Designing a minibinder against ribulose-5-phosphate 4-epimerase

An arginine carried a positive charge into an otherwise largely hydrophobic site on the target, a gammaproteobacterial ribulose-5-phosphate 4-epimerase. It sat on a helix, close to a loop tyrosine and a strand near the end of the chain. All structures and outcomes here came from computational prediction, and none was measured at the bench.

Target sequence: MTEQQLREEMVQIGASLFSRGYATGSAGNLSLLLPDGNLLATPTGACLGELQAQRLSVVTLQGEWISGDKPSKEVTFHRAVYLHNPACKAIVTCTATI

Starting binder, 65 residues: MQIVLRFEIKDFEKALEILDKYYEKILKDAKNGEYKEGVELEFDGKKVYIFLSEDGETINIIIKD

In silico complex, binder last:
């Protein structure tokens, strides 16, 4: 998939999580691996139901913020997961309140 | 407590189906300490590995092929 296609997928994943109630308000975050090995991540404070593809954060696996809005603080955790789990291509974090 | 899903993008819809069907059971079992030492389960032909973080506050769910 191209980077643009992955940005659009991330918007759709976020919207689906939000519509199903797995993320509310600004809670929850999401990241995807890009073809170049960088992370596409939700910005800090972003609502998963209102993501904008052009504003998504791009961060290196080494933690360098490259572009987009300021990344979620959880991206540090997501980077560690991707580094230790090569088969992982997407990570969702959501709050369990039941 | 929070849930962290790890998946390949092609598996997203299956991951959501698993959550929709088993969310309450997974939460209940996690609160009872069932996933303290990771557990491999099979849901609808998909292998799923579930484990708790060291502090017991994060449920990690890995969707496998």
């Amino acid at each position: 998939m191209t980077e643009q296609q992955l940005r659009e997928e991330m918007v759709q994943i976020g919207a689906s999580l939000f519509s199903r109630g797995y993320a509310t308000g600004s809670a929850g975050n999401l990241s995807l691996l890009l073809p170049d090995g960088n992370l596409l991540a939700t910005p800090t404070g972003a609502c998963l139901g209102e993501l904008q593809a052009q504003r998504l954060s791009v961060v290196t696996l080494q933690g360098e913020w490259i572009s987009g809005d300021k990344p979620s603080k959880e991206v540090t955790f997501h980077r560690a997961v991707y580094l230790h789990n090569p088969a992982c291509k997407a990570i969702v974090t959501c709050t369990a309140t039941i | 407590m929070q849930i962290v899903l790890r998946f390949e993008i092609k598996d997203f819809e299956k991951a959501l189906e698993i959550l929709d069907k088993y969310y309450e059971k997974i939460l209940k079992d996690a609160k009872n300490g069932e996933y303290k030492e990771g557990v491999e389960l099979e849901f609808d032909g998909k292998k799923v590995y579930i484990f708790l973080s060291e502090d017991g506050e994060t449920i990690n769910i890995i969707i496998k092929d």

In the starting model, the binder's first strand paired with target residues Lys89 to Ala96, while its first helix lay across target Ile13, Ser16, Arg20 and Tyr22. A script chose the substitutions, and each trial was made on, and compared with, the current lead, initially this design.

Trial 1 changed binder Arg6 to Leu and Ile9 to Lys. The strand arginine had rested against target Val81 and Cys88, and the helix isoleucine against target Leu32. The pair was predicted to be damaging. The new leucine kept the arginine's partners, but the lysine found no stable contact, perhaps because a charged side chain suited that hydrophobic spot poorly.

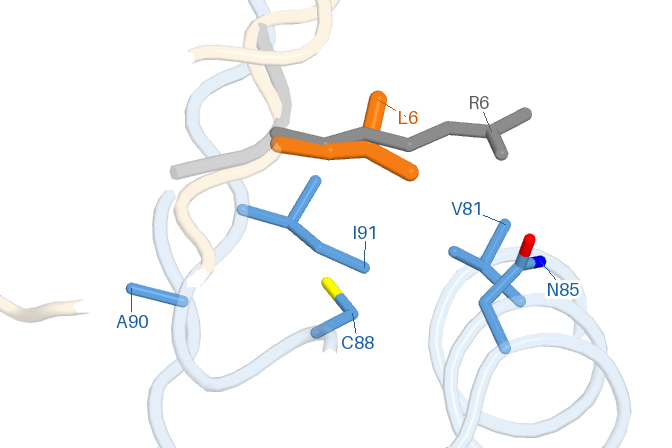
Binder Arg6 to Leu near target Val81 and Cys88, with the old side chain gray, the new one orange and target residues blue. In every panel, a dashed line is a polar contact in that particular model; the discussion ignores those that don't recur across predictions.

Trial 2 took two binder strand residues, Val4 to Ile and Phe7 to Ile. The valine had touched target Phe77 and Thr93; the phenylalanine had covered target Ala90 and Val92. The prediction was strongly damaging. Position 7 kept its backbone hydrogen bonds but lost its side-chain packing, and position 4 lost target Thr93. Branching close to the backbone may have left position 7 short of reach.

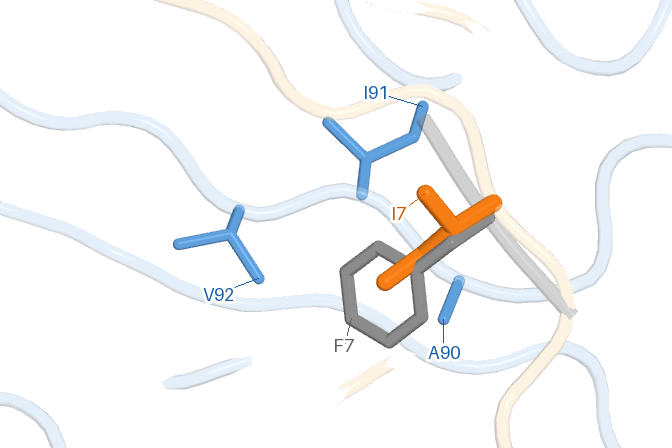
Binder Phe7 to Ile beside target Ala90, Ile91 and Val92.

Trial 3 combined binder Glu8 to Arg with Phe12 to Tyr. The loop glutamate had only grazed target Ala87 and Lys89, whereas the helix phenylalanine lay on target Ile13 and Ser16. Together they were predicted to be damaging. The arginine stayed peripheral and the tyrosine lost target Ser16. Either a poorly accommodated hydroxyl or positive charge near target Lys89 could have contributed.

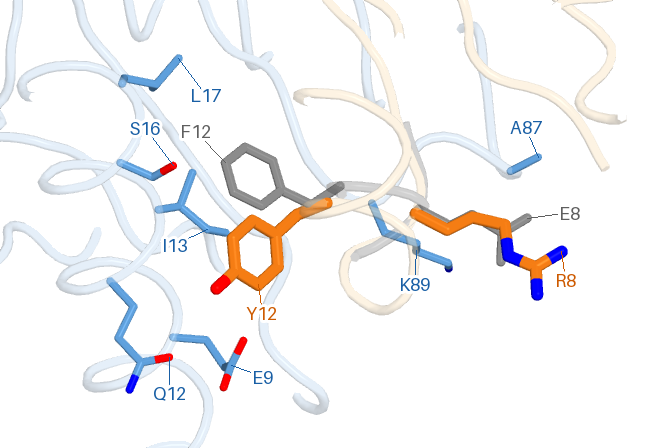
Binder Phe12 to Tyr and Glu8 to Arg, with target Ile13, Ser16, Ala87 and Lys89.

Trial 4 changed binder Asp20 to Asn. This helix aspartate had formed a salt bridge with target Arg20 and hydrogen bonds with target Tyr22. The substitution was predicted to be damaging. Asparagine kept the bonds to the tyrosine but lost the salt bridge, which suggested that the charge itself mattered.

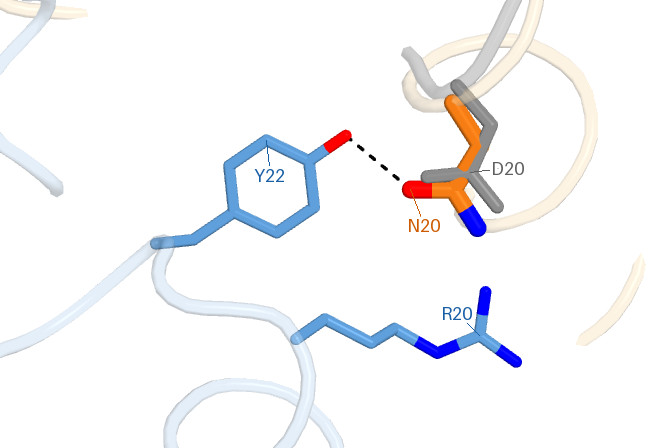
Binder Asp20 to Asn beside target Arg20 and Tyr22.

Trial 5 changed binder Asp20 to Arg, at the same contact with target Arg20 and Tyr22. This was predicted to be severely damaging. Like charges now sat close together, and binder Leu16 lost contact with the target arginine. Repulsion plausibly added to the cost of the missing salt bridge.

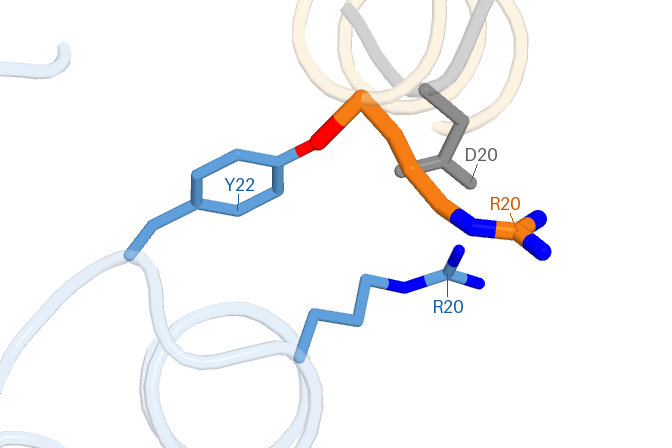
Binder Asp20 to Arg beside target Arg20 and Tyr22.

Trial 6 paired binder Leu5 to Met with Asp20 to Thr. The strand leucine had lain against target Val92, and the aspartate had held target Arg20 and Tyr22. The combination came out as strongly damaging in the prediction. The binder could not be placed reliably, so no new contacts could be read. Losing the negative charge was a likely factor, though the methionine could not be excluded.

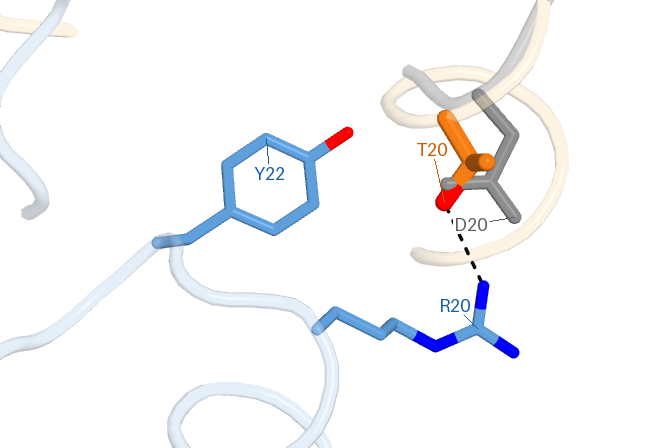
Binder Asp20 to Thr with target Arg20 and Tyr22.

Trial 7 changed binder Leu16 to Phe, at a helix position that had touched only target Arg20. It was predicted to be strongly advantageous and became the current lead. The ring spread over target Ile13, Ser16, Leu17 and Arg20, and a backbone hydrogen bond to that arginine appeared. The broader side chain probably filled space that leucine had left open.

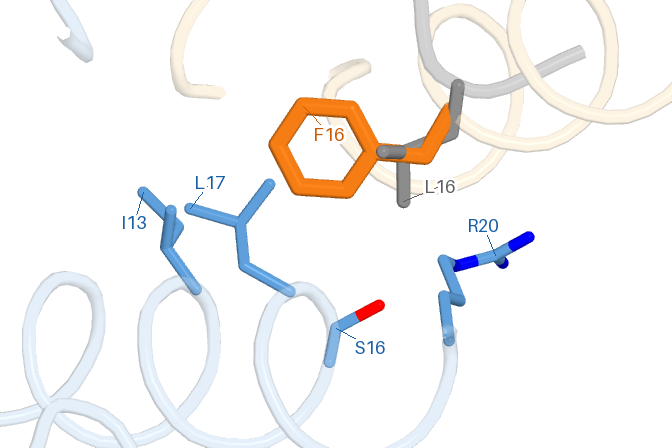
Binder Leu16 to Phe among target Ile13, Ser16, Leu17 and Arg20.

Trial 8 changed binder Glu13 to Asp and Glu17 to Leu, both in the helix. In the current lead, Glu13 made a hydrogen bond to target Ser16 and a salt bridge to target Arg20, which Glu17 merely brushed. The prediction was heavily damaging. The aspartate held neither partner and the leucine remained marginal. The shorter acid probably could not reach, although removing a negative charge near the arginine may also have hurt.

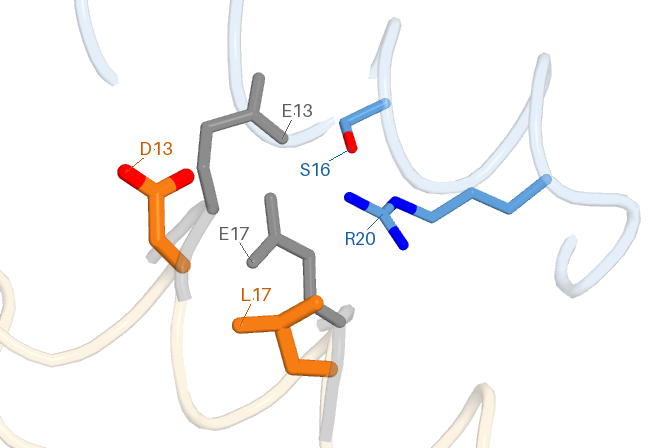
Binder Glu13 to Asp and Glu17 to Leu near target Ser16 and Arg20.

Trial 9 changed binder Leu19 to Trp, where the helix leucine had leaned on target Tyr22. Tryptophan was predicted to be severely damaging. No dependable binding arrangement emerged, so crowding by the bulky ring remained only a guess.

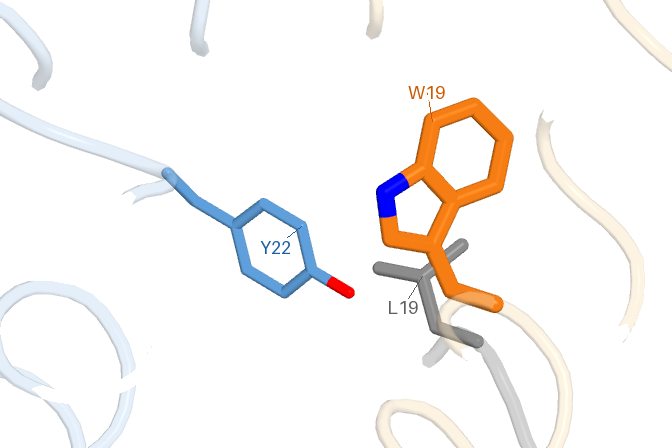
Binder Leu19 to Trp beside target Tyr22.

Trial 10 changed binder Ile3 to Lys. This strand residue had paired with the backbone of target Cys94 and packed against target Cys94 and Ala96. The substitution was predicted to be damaging. The binder shifted, the lysine had no lasting partner, and binder Met1 and Val4 lost contacts too. Hydrophobic packing here probably helped hold that end of the strand down.

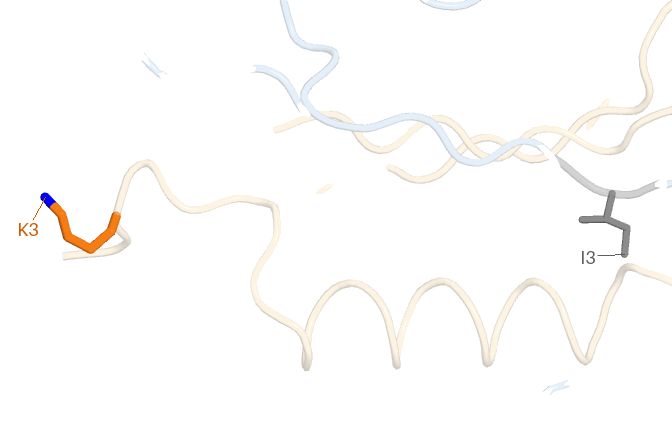
Binder Ile3 to Lys, with the old binder laid onto the new pose and no target residue close enough to draw.

Trial 11 combined binder Ile9 to Leu with Lys64 to Ile. In the current lead, Ile9 nestled among target Leu6, Glu9, Leu32, Lys89 and Ala90, while the loop lysine had no regular target contact. The pair was predicted to be strongly damaging. The leucine retained only target Leu6 and Leu32, and position 64 stayed uninvolved. Shape seemed to matter at position 9, though an indirect effect from position 64 was possible.

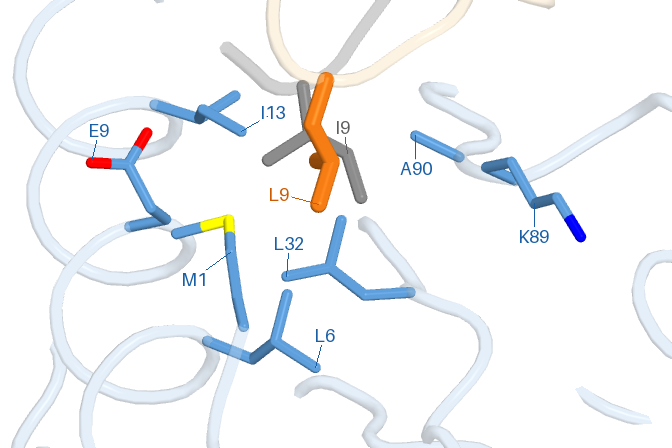
Binder Ile9 to Leu among target Leu6, Glu9, Leu32, Lys89 and Ala90.

Trial 12 changed binder Phe16 to Tyr and Leu27 to Ile. The ring had spanned target Ile13, Ser16, Leu17 and Arg20, and the leucine, further along the helix, had touched target Ala96. A strongly damaging effect was predicted. The tyrosine lost target Leu17 and Arg20, while the isoleucine added target Ile98. The hydroxyl may have kept the ring from seating as before.

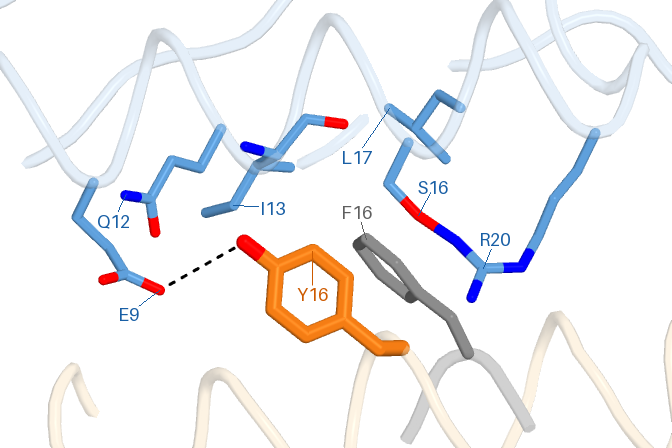
Binder Phe16 to Tyr with target Ile13, Ser16, Leu17 and Arg20.

Trial 13 changed binder Met1 to Glu and Phe16 to Gln. The methionine had paired with the backbone of target Ala96, and the ring had covered the target helix from Ile13 to Arg20. The pair was predicted to be tolerated, with essentially no change, and was not carried forward. Glutamine hydrogen-bonded to target Ser16, and the strand slid so that binder positions 1, 3 and 5 paired with target Ile98, Ala96 and Cys94. This different arrangement may have offset the loss of the ring.

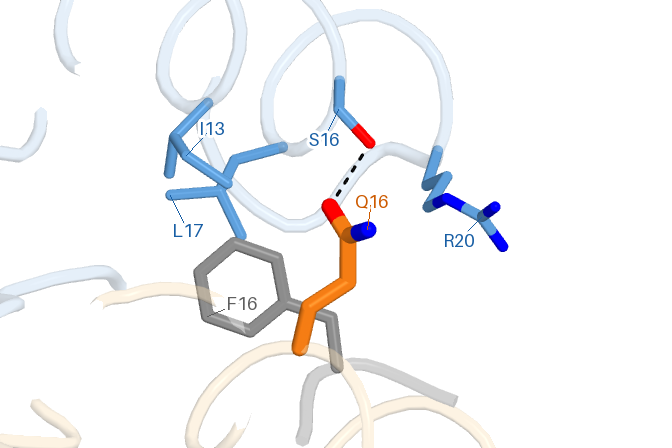
Binder Phe16 to Gln near target Ile13, Ser16, Leu17 and Arg20.

Trial 14 changed binder Phe12 to Trp and Tyr23 to Glu, both in the helix. The phenylalanine had touched target Gln12, Ile13 and Ser16; the tyrosine had met target Tyr22 and bonded to the backbone of target Thr97. The prediction was advantageous, and this became the current lead. Tryptophan kept the packing and added a hydrogen bond to target Glu9, presumably through its ring NH. Glutamate lay against target Ala96 and Thr97, bonding to the threonine's side chain as well as its backbone. Either could have supplied the gain.

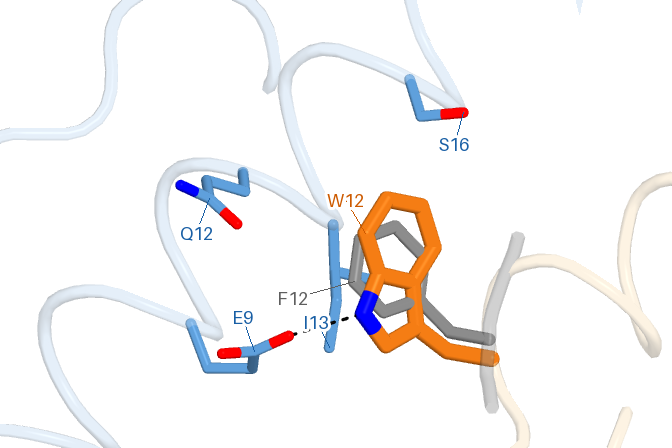
Binder Phe12 to Trp with target Glu9, Gln12, Ile13 and Ser16.

Trial 15 changed binder Phe7 to Met and Leu27 to Val. The phenylalanine had sat on target Ala90 and Val92, and the leucine on target Ala96 and Ile98. These substitutions were predicted to be advantageous, and both entered the current lead. Methionine preserved the packing, and the backbone bond to target Lys89, lost in trial 7, returned. Valine kept only target Ile98. A long, flexible side chain may have let the strand settle, though the two effects were not separated.

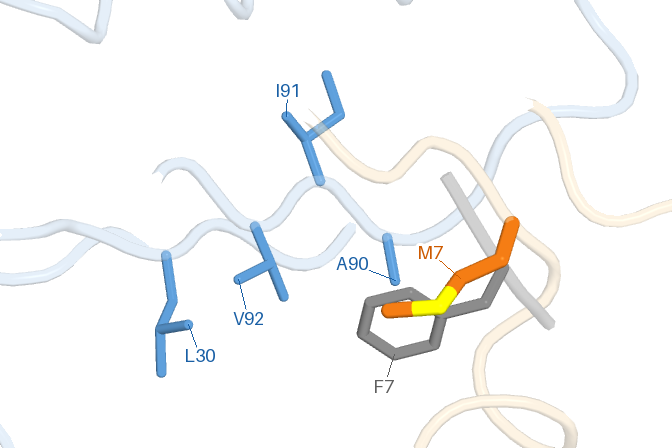
Binder Phe7 to Met near target Leu30, Ala90 and Val92.

Trial 16 changed binder Lys28 to Arg, in the first helix, and Ile62 to Trp, in the fourth strand. Neither old residue had consistently touched the target. The pair was predicted to be tolerated, making no appreciable difference, and was not kept. The arginine remained uninvolved, and the tryptophan reached target Asn85, a contact apparently too peripheral to matter.

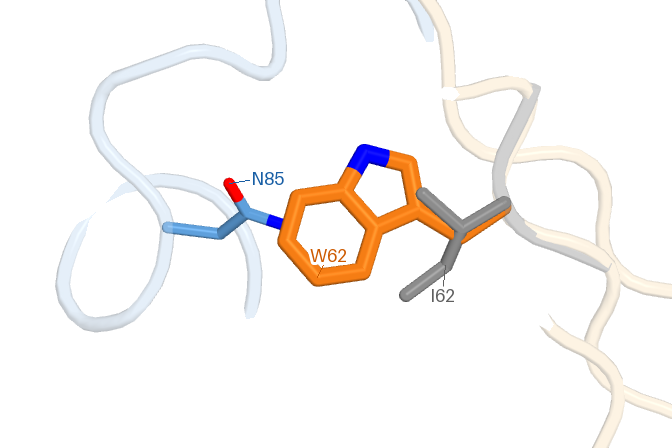
Binder Ile62 to Trp beside target Asn85.

Trial 17 changed binder Leu19 to Val and Asp20 to Ile. Both had hydrogen-bonded to target Tyr22, and the aspartate had its salt bridge to target Arg20. The result was predicted to be damaging. Both new residues touched the tyrosine and the isoleucine also touched the arginine, but their hydrogen bonds and the salt bridge were gone. Packing apparently could not replace those polar interactions.

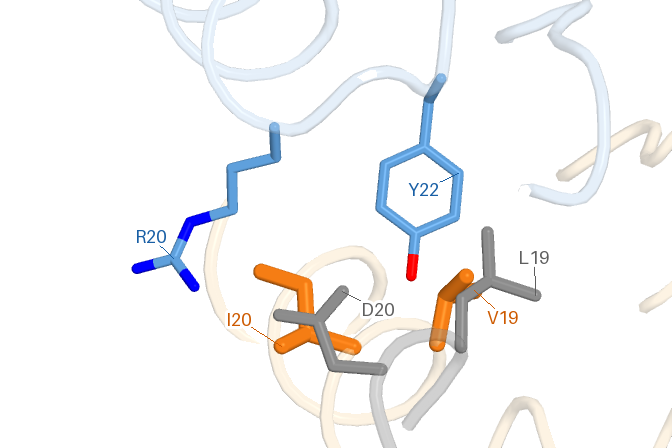
Binder Leu19 to Val and Asp20 to Ile beside target Arg20 and Tyr22.

The best design was the lead from trial 15, carrying Phe7 to Met, Phe12 to Trp, Leu16 to Phe, Tyr23 to Glu and Leu27 to Val. It was predicted to be strongly advantageous over the start, with a confidently modelled interface.

Final binder: MQIVLRMEIKDWEKAFEILDKYEEKIVKDAKNGEYKEGVELEFDGKKVYIFLSEDGETINIIIKD

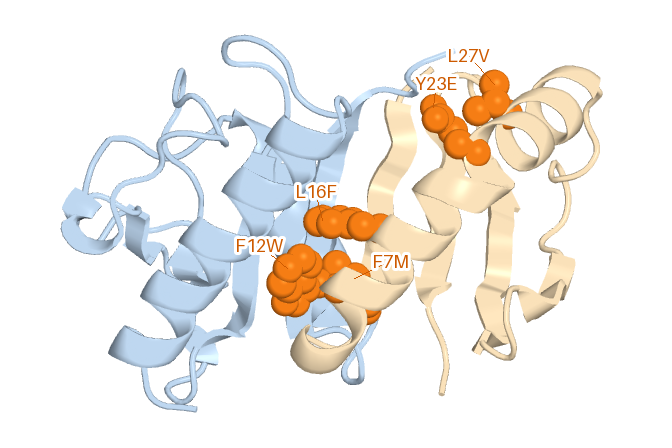
The final complex, with the target pale blue, the binder pale orange and side chains that differ from the start as orange spheres.

The predictions favored a binder strand paired along target Lys89 to Ala96, with hydrophobic side chains at binder positions 3, 5 and 7 and isoleucine at position 9 near target Leu6 and Leu32. On the binder helix they favored Phe16 over target Ile13 to Arg20, the only gain traced to a single substitution, and a negatively charged Asp20 facing target Arg20 and Tyr22. Binder Glu13, which could reach the same arginine, and Leu19 against the tyrosine also appeared worth keeping. Support for binder Trp12 bonding to target Glu9, Glu23 bonding to target Thr97, Met7 and Val27 came only from paired substitutions.

The predictions argued most directly against neutralizing or reversing the charge at binder position 20, lysine at position 3 and tryptophan at position 19. Less certainly, since each came with another change, they disfavored isoleucine at position 7, lysine or leucine at 9, aspartate at 13 and tyrosine at 12 or 16.